Interviewer: The binder covers a mostly helical surface of bacterial elongation factor P, where hydrophobic side chains lie between acidic patches.

The target sequence is: MASEGTATFQKLFSAVVLAALDDAIIDDKKYGNGTETIKRWAQSRDGREVLTCAGIEPSERCVKGMMAFVARGVRTSMALSRDDTNR

The starting minibinder, of 94 residues, is: SMSSPSFPERLERWARKFEEAGLPPPDPDEIERLFRRGEYEEAIFEIEETFYTAIAALYRRGLISDEEREEALELTRAVAVLLFRAMRRFRRRR

Backbone model:
């Protein structure tokens, strides 16, 4: 399905998604509006395109999941280091 | 749609052309580090530079037509514009 070159670009766009989540977490801690910020981003044309390029369907479920992630307030680097089996 | 390739489909097609010609893609680990540090403009410039270098190499080798070269340059600009707009929402708050 994905070639090595395709996987590389999905990783690049995934990094953008992670950066957007991190920035929204920072916004939430500073201003209390991070969940609204990430919702607008994920629903925007640009946000949907980035998500799609990252291999993520920009569905209502995806948007709700991103909002919930931001509300937890754990940066993406910390979340990736959790003790979950098989990432 | 099937008659018009989407932006992700165009990106995948060109990624394959670069790979088949042995041309390096943007380094995903370095780009990820730049994005995580909030250095979005730097990351976008790195992506653009890598694309432009690869496109020029394909063209010079005769592996792509004039039309394909213009298509790839347009795609490169579209990637840069997309990323710049997508991350601008957050950068202004810093």
């Amino acid at each position: 399905m994905a070639s090595e070159g395709t996987a590389t670009f999905q990783k690049l766009f995934s990094a953008v998604v992670l950066a957007a989540l991190d920035d929204a977490i920072i916004d939430d801690k500073k201003y209390g509006n991070g969940t609204e910020t990430i919702k607008r981003w994920a629903q925007s044309r640009d946000g949907r395109e980035v998500l799609t390029c990252a291999g993520i369907e920009p569905s209502e479920r995806c948007v709700k999941g991103m909002m919930a992630f931001v509300a937890r307030g754990v940066r993406t680097s910390m979340a990736l280091s959790r003790d979950d089996t098989n990432r | 749609s099937m008659s018009s390739p989407s932006f992700p489909e165009r990106l995948e097609r060109w990624a394959r052309k670069f790979e088949e010609a042995g041309l390096p893609p943007p380094d995903p680990d370095e780009i990820e580090r730049l994005f995580r540090r909030g250095e979005y403009e730097e990351a976008i410039f790195e992506i653009e530079e890598t694309f432009y270098t690869a496109i020029a190499a394909l063209y010079r080798r005769g592996l792509i037509s004039d039309e394909e070269r213009e298509e790839a340059l347009e795609l490169t600009r579209a990637v840069a514009v997309l990323l710049f707009r997508a991350m601008r929402r957050f950068r202004r708050r810093r």

How do they meet?

Designer: The binder's first two helices lie against target F9, L12 and their neighbours, with helix 1 also reaching target C53. Helix 4 spans target V16, D23, W41 and D46. All structures and outcomes here are computer predictions, with nothing measured in a lab.

Interviewer: What does R16N+E32A do to the starting binder?

Designer: The modelled interface improves, and this becomes the working design. In helix 1, R16 only grazes target S3, whereas the shorter asparagine hydrogen-bonds to target S3 and T6. In helix 2, alanine gives up most of E32's contact with target A15. The new bonds plausibly explain the gain, though neither substitution is tested alone.

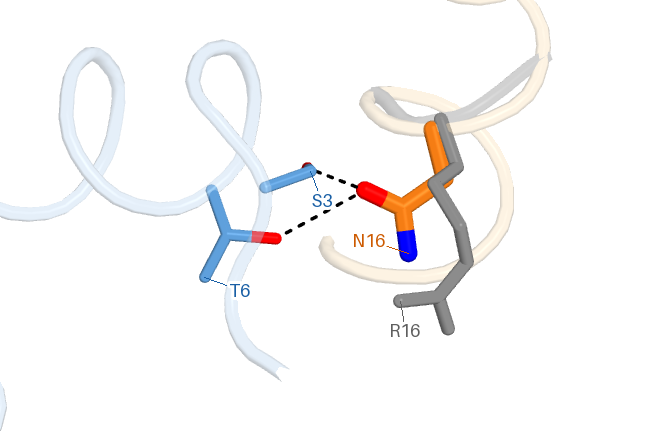
R16N beside target S3 and T6, with the old side chain gray, the new one orange and target residues blue. In every panel, a dashed line is a polar contact in that particular model; a bond that most other predictions lack is treated as absent in the text.

Interviewer: What about A15D+P25A+A86G?

Designer: The predicted effect is strongly negative. Binder A15 rests on target G5 and F9; aspartate there bonds to the backbone of target F9 and Q10, and the binder shifts, losing N16's hydrogen bonds. Loop residue 25 leaves target T8, and glycine 86 loses a backbone bond to target W41. Placing a charge against an aromatic ring may be part of the cost.

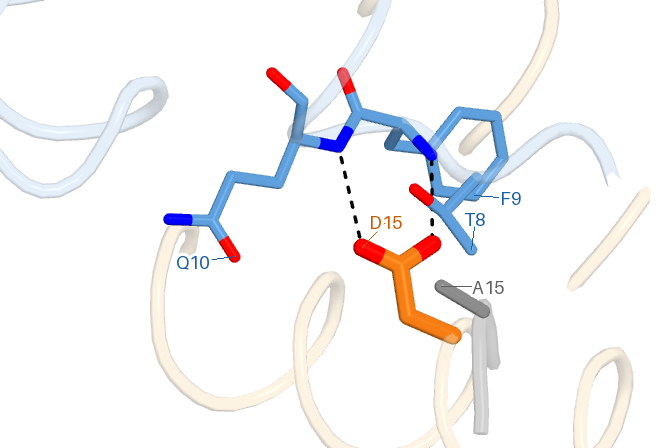
A15D near target T8, F9 and Q10, with the old binder laid onto the new pose.

Interviewer: And P25Q+L83F+M87W?

Designer: The modelled interface deteriorates sharply. In helix 4, F83 adds target L12 to its contacts, but W87 finds no stable partner where methionine lay against target V16 and A19. Binder Q25 also leaves target T8. Two larger rings may be more than this surface accommodates.

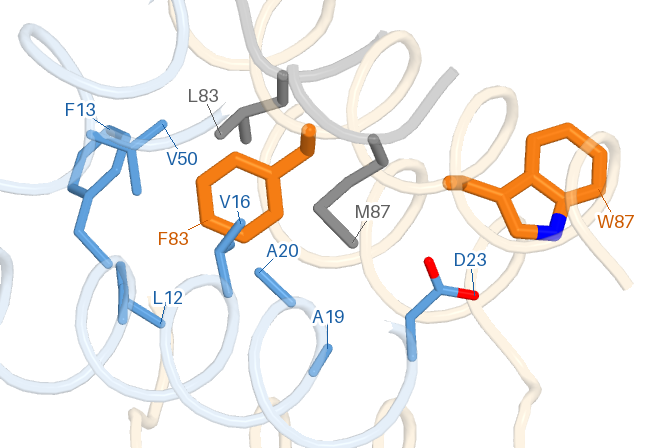
L83F and M87W among target L12, F13, V16, A19, A20, D23 and V50.

Interviewer: How does P8H+E12N+I31Y fare?

Designer: Its predicted effect is negative. Binder P8 sits against target T52 and C53, and binder E12 against target T6, while their replacements only brush those residues. Tyrosine 31 still meets target L12, but binder N16 loses its hydrogen bonds, suggesting a loosened helix 1.

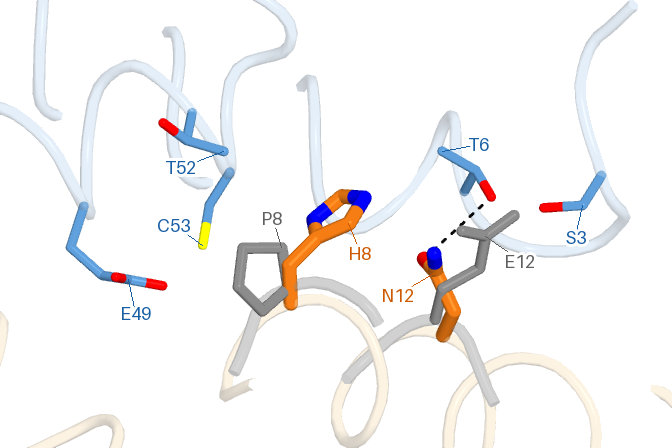
P8H and E12N with target S3, T6, E49, T52 and C53.

Interviewer: What happens with F7Y+R85L+R94D?

Designer: The modelled interface deteriorates greatly. Leucine cannot preserve the salt bridge from R85, in helix 4, to target D46, which is a likely cost. Tyrosine 7 keeps phenylalanine's contacts with target E49 and C53, and the binder's previously free last residue just skims target K30.

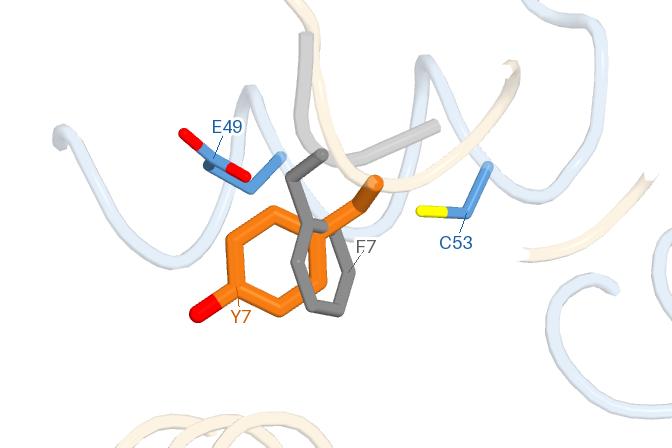
F7Y beside target E49 and C53.

Interviewer: And P8A+P25L+A86V?

Designer: The predicted effect is positive, so all three join the working design. Leucine 25 retains target T8 and extends to G5, while alanine 8 keeps proline's partners. Valine 86 trades the backbone bond to target W41 for light contacts. Broader packing from the loop could explain the gain, but the substitutions cannot be separated.

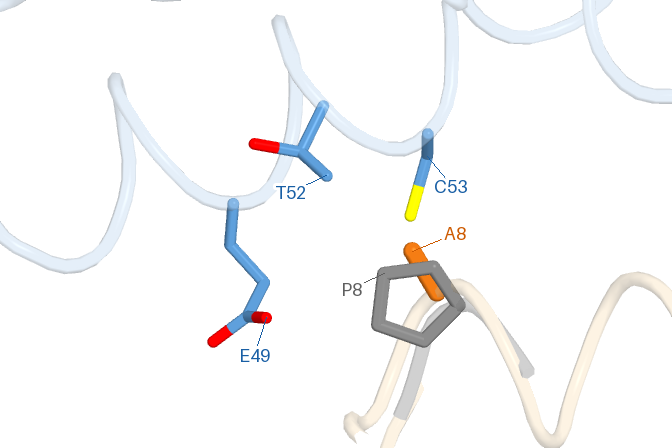
P8A near target E49, T52 and C53.

Interviewer: What comes of F7N+A32V?

Designer: A large deterioration of the modelled interface. Asparagine 7 hydrogen-bonds to target E49 but leaves C53, which the ring covered. Valine 32 makes fuller contact with target A15. Apparently these additions do not repay the loss of hydrophobic cover and of binder N16's bond to target T6.

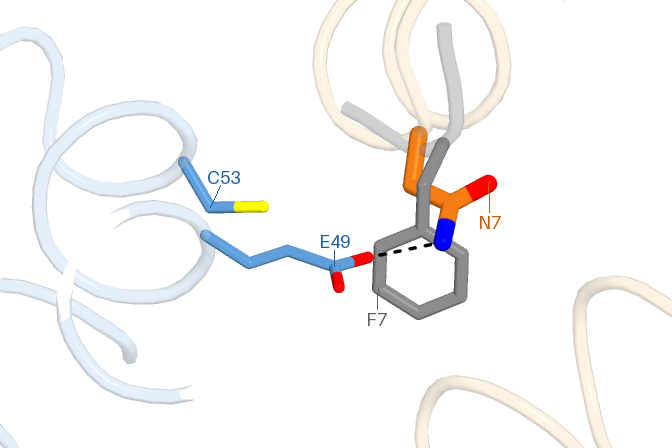
F7N with target E49 and C53.

Interviewer: How about E19H+L82R?

Designer: The predicted effect is heavily negative. In helix 4, L82 lies across target D46, E49 and V50; arginine forms a salt bridge with E49 but abandons V50. Histidine 19 gains a hydrogen bond to target E4 and leaves G5. Despite its acidic surroundings, position 82 may need a nonpolar side chain.

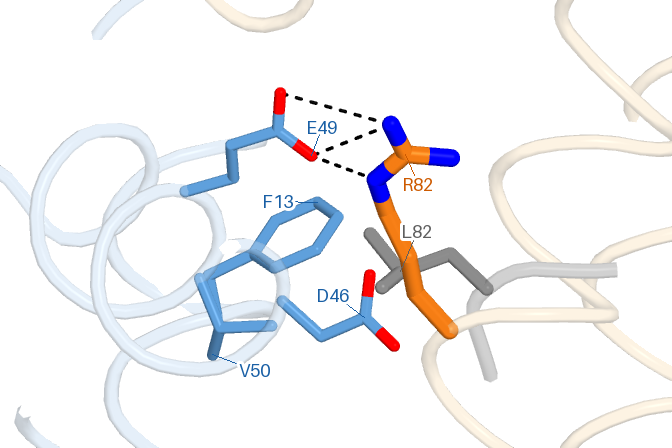
L82R among target F13, D46, E49 and V50.

Interviewer: What does E12S+F35L+V86A do?

Designer: It improves the modelled interface and becomes the working design. In helix 2, leucine 35 keeps phenylalanine's contacts with target A15 and V16 and adds A19, an aliphatic patch that may suit it. Restoring alanine 86 recovers the backbone bond to target W41, while serine 12 gives up glutamate's bond to target T6. No single substitution can take the credit.

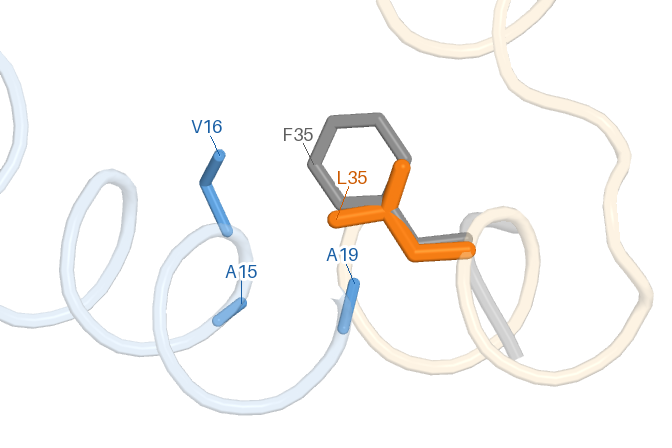
F35L beside target A15, V16 and A19.

Interviewer: And A8K+R85E+F90M?

Designer: Here the modelled interface deteriorates badly. Glutamate 85 replaces the salt bridge to target D46 with a like charge, probably a repulsive one. Binder K8 and M90 keep their predecessors' partners, although binder R93 loses its contacts with target D23 and D27.

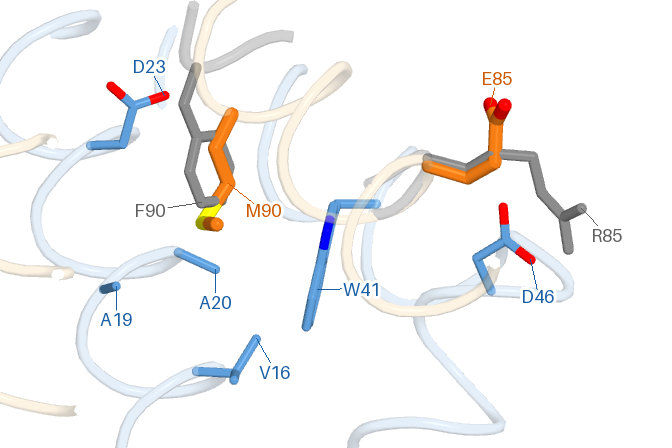
F90M and R85E with target V16, A19, A20, D23, W41 and D46.

Interviewer: What is the result of F7N+A15L?

Designer: A negative predicted effect. Leucine 15 reaches target F9 as well as G5, but asparagine 7 has no lasting contact, and neighbouring binder A8 leaves target T52 and C53. Both variants containing F7N lose ground, suggesting this end of helix 1 depends on hydrophobic packing.

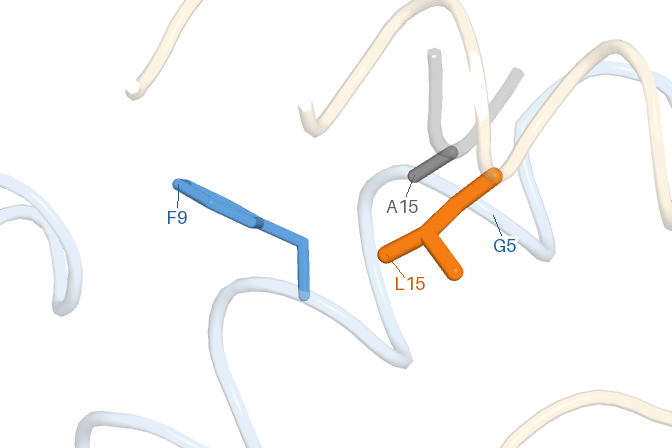
A15L beside target G5 and F9.

Interviewer: How does L25Q+P28Y+A86I compare?

Designer: The modelled interface deteriorates markedly. Polar glutamine 25 loses leucine's hold on target G5 and T8. Tyrosine 28, in helix 2, exchanges target K11 for L12, and isoleucine 86 touches target W41 without the backbone bond. Any of these could contribute.

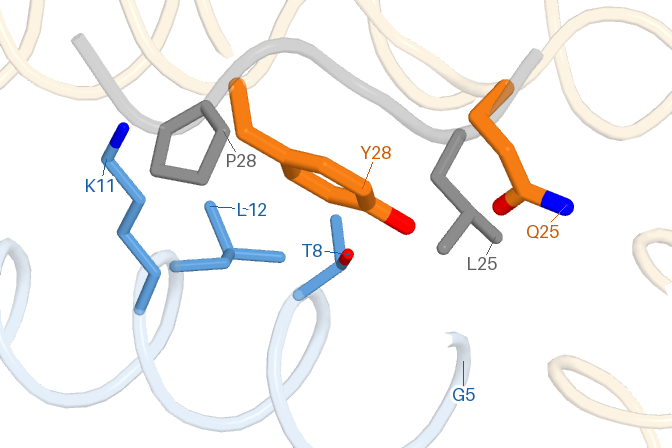
P28Y and L25Q near target G5, T8, K11 and L12.

Interviewer: And L11V+E19H?

Designer: The predicted effect is about neutral, so the working design stands. The shorter valine 11 keeps target F9 but loses F13. Histidine 19 preserves contact with target E4 and G5 while removing a like-charge pairing. That tolerance points toward L82R as the trouble in E19H+L82R, though the background differs.

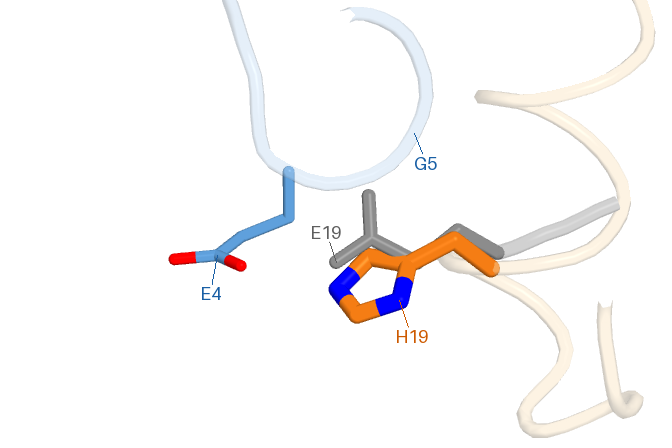
E19H with target E4 and G5.

Interviewer: What about F7L+A15P+I47V?

Designer: The modelled interface deteriorates. Leucine 7 still meets target E49 and C53, and valine 47, in helix 3, still meets target L12. Proline 15 adds target F9, but neighbouring binder N16 loses its bond to the backbone of target G5. Lacking an amide hydrogen, proline may distort helix 1.

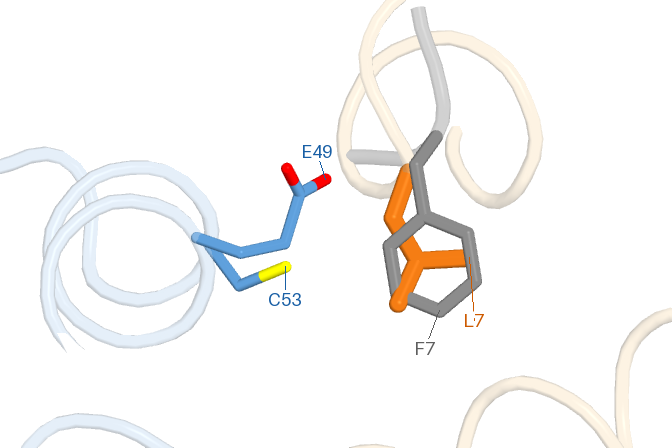
F7L beside target E49 and C53.

Interviewer: What happens with N16D+E19A?

Designer: The modelled interface holds roughly level, and neither is carried forward. Aspartate 16 keeps asparagine's hydrogen bonds to target G5 and T6 and adds S3, while alanine 19 gives up most contact with target E4 and G5. The two could offset each other, or both could matter little.

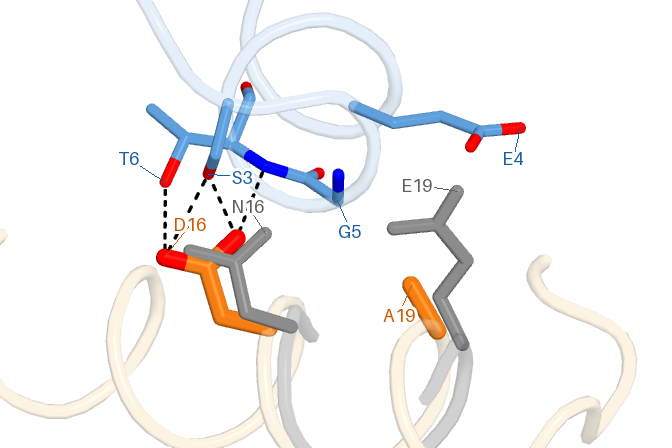
N16D and E19A near target S3, E4, G5 and T6.

Interviewer: And F7M+I47V?

Designer: There is essentially no predicted change, and the working design stays. Methionine covers target E49 and C53 as phenylalanine does, and valine replaces isoleucine against target L12. Position 7 therefore seems not to require an aromatic ring.

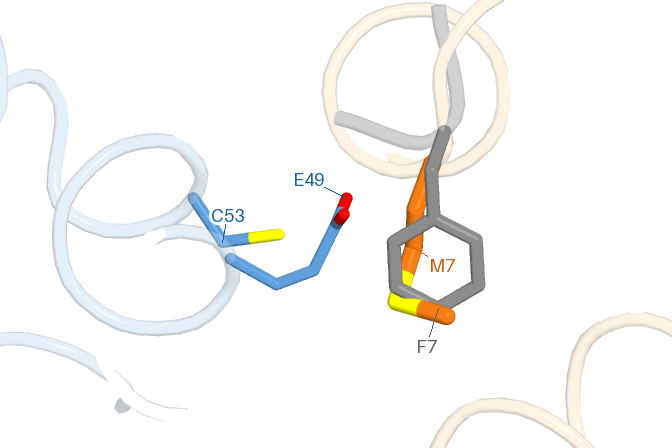
F7M with target E49 and C53.

Interviewer: How does F7M+L11F+P28K fare?

Designer: The predicted effect is negative. Methionine 7 again keeps its partners, so suspicion falls on the others. Phenylalanine 11 loses target F13, as the tolerated valine does, so that loss alone is a poor explanation. Lysine 28 moves from target T8 to L12 and remains beside target K11, where a positive charge may be unwelcome.

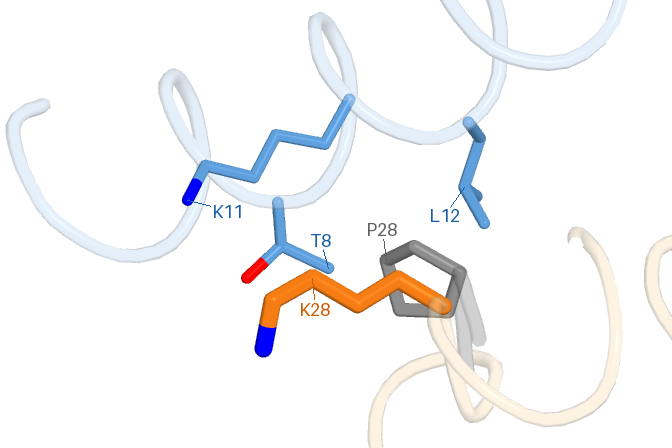
P28K near target T8, K11 and L12.

Interviewer: What does I47D+F90A do?

Designer: The modelled interface deteriorates severely, and the binder cannot be placed reliably, so the new contacts are unknown. In the working design, I47 meets target L12, and F90 covers target A19, A20 and D23. Charging one hydrophobic position and truncating another could each be damaging.

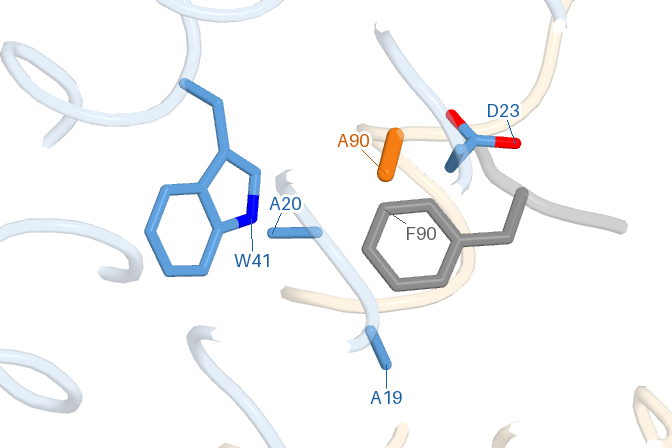
F90A with target A19, A20, D23 and W41, the variant laid onto the earlier design's pose.

Interviewer: And P28E+R85H?

Designer: The predicted effect is strongly negative. Glutamate 28 retains proline's contacts with target T8 and K11, but histidine 85, shorter than arginine and mostly uncharged, loses the salt bridge to target D46. Every variant replacing R85 fares far worse, which implicates that bridge, although other substitutions always accompany its loss.

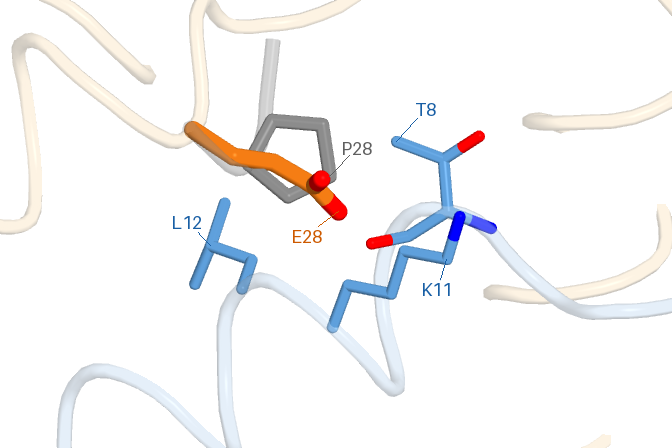
P28E beside target T8, K11 and L12.

Interviewer: Which design comes out best overall?

Designer: The one carrying P8A+E12S+R16N+P25L+E32A+F35L. Its interface is predicted with confidence and is greatly improved over the start.

Its sequence is: SMSSPSFAERLSRWANKFEEAGLPLPDPDEIARLLRRGEYEEAIFEIEETFYTAIAALYRRGLISDEEREEALELTRAVAVLLFRAMRRFRRRR

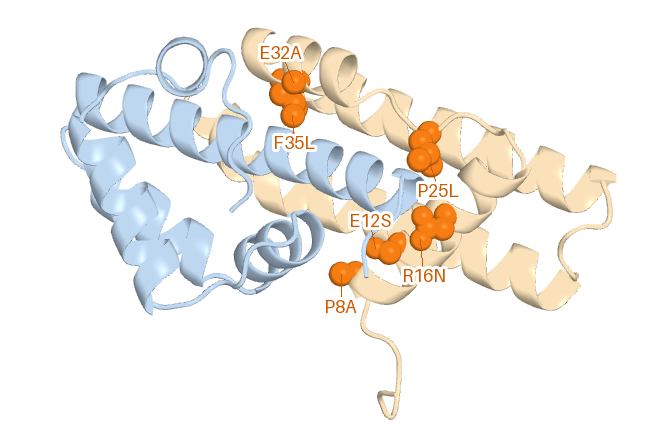
The whole final complex, with the target pale blue, the binder pale orange and side chains that differ from the start as orange spheres.

Interviewer: So what does this target want from a binder?

Designer: With substitutions always grouped, the lessons are inferences. The predictions favor a hydrophobic centre, with binder L11, I31, L35, I47, L83, M87 and F90 covering the target helix from F9 to A20. They also favor phenylalanine or methionine at binder position 7 against target C53, leucine at 82 against target V50, and leucine at 25 over target G5 and T8.

Around that centre, they favor a few well-placed polar contacts: asparagine or aspartate at 16 bonding to target G5 and T6, arginine at 85 pairing with target D46, and alanine at 86 allowing a backbone bond to target W41. Binder position 19 appears permissive.

They disfavor variants that replace binder R85 or P28, put asparagine at 7 or glutamine at 25, introduce charge at 15, 47 or 82, place proline at 15, or crowd 83 and 87 with large rings. An extra hydrogen bond or salt bridge does not reliably improve the modelled interface when it costs hydrophobic packing.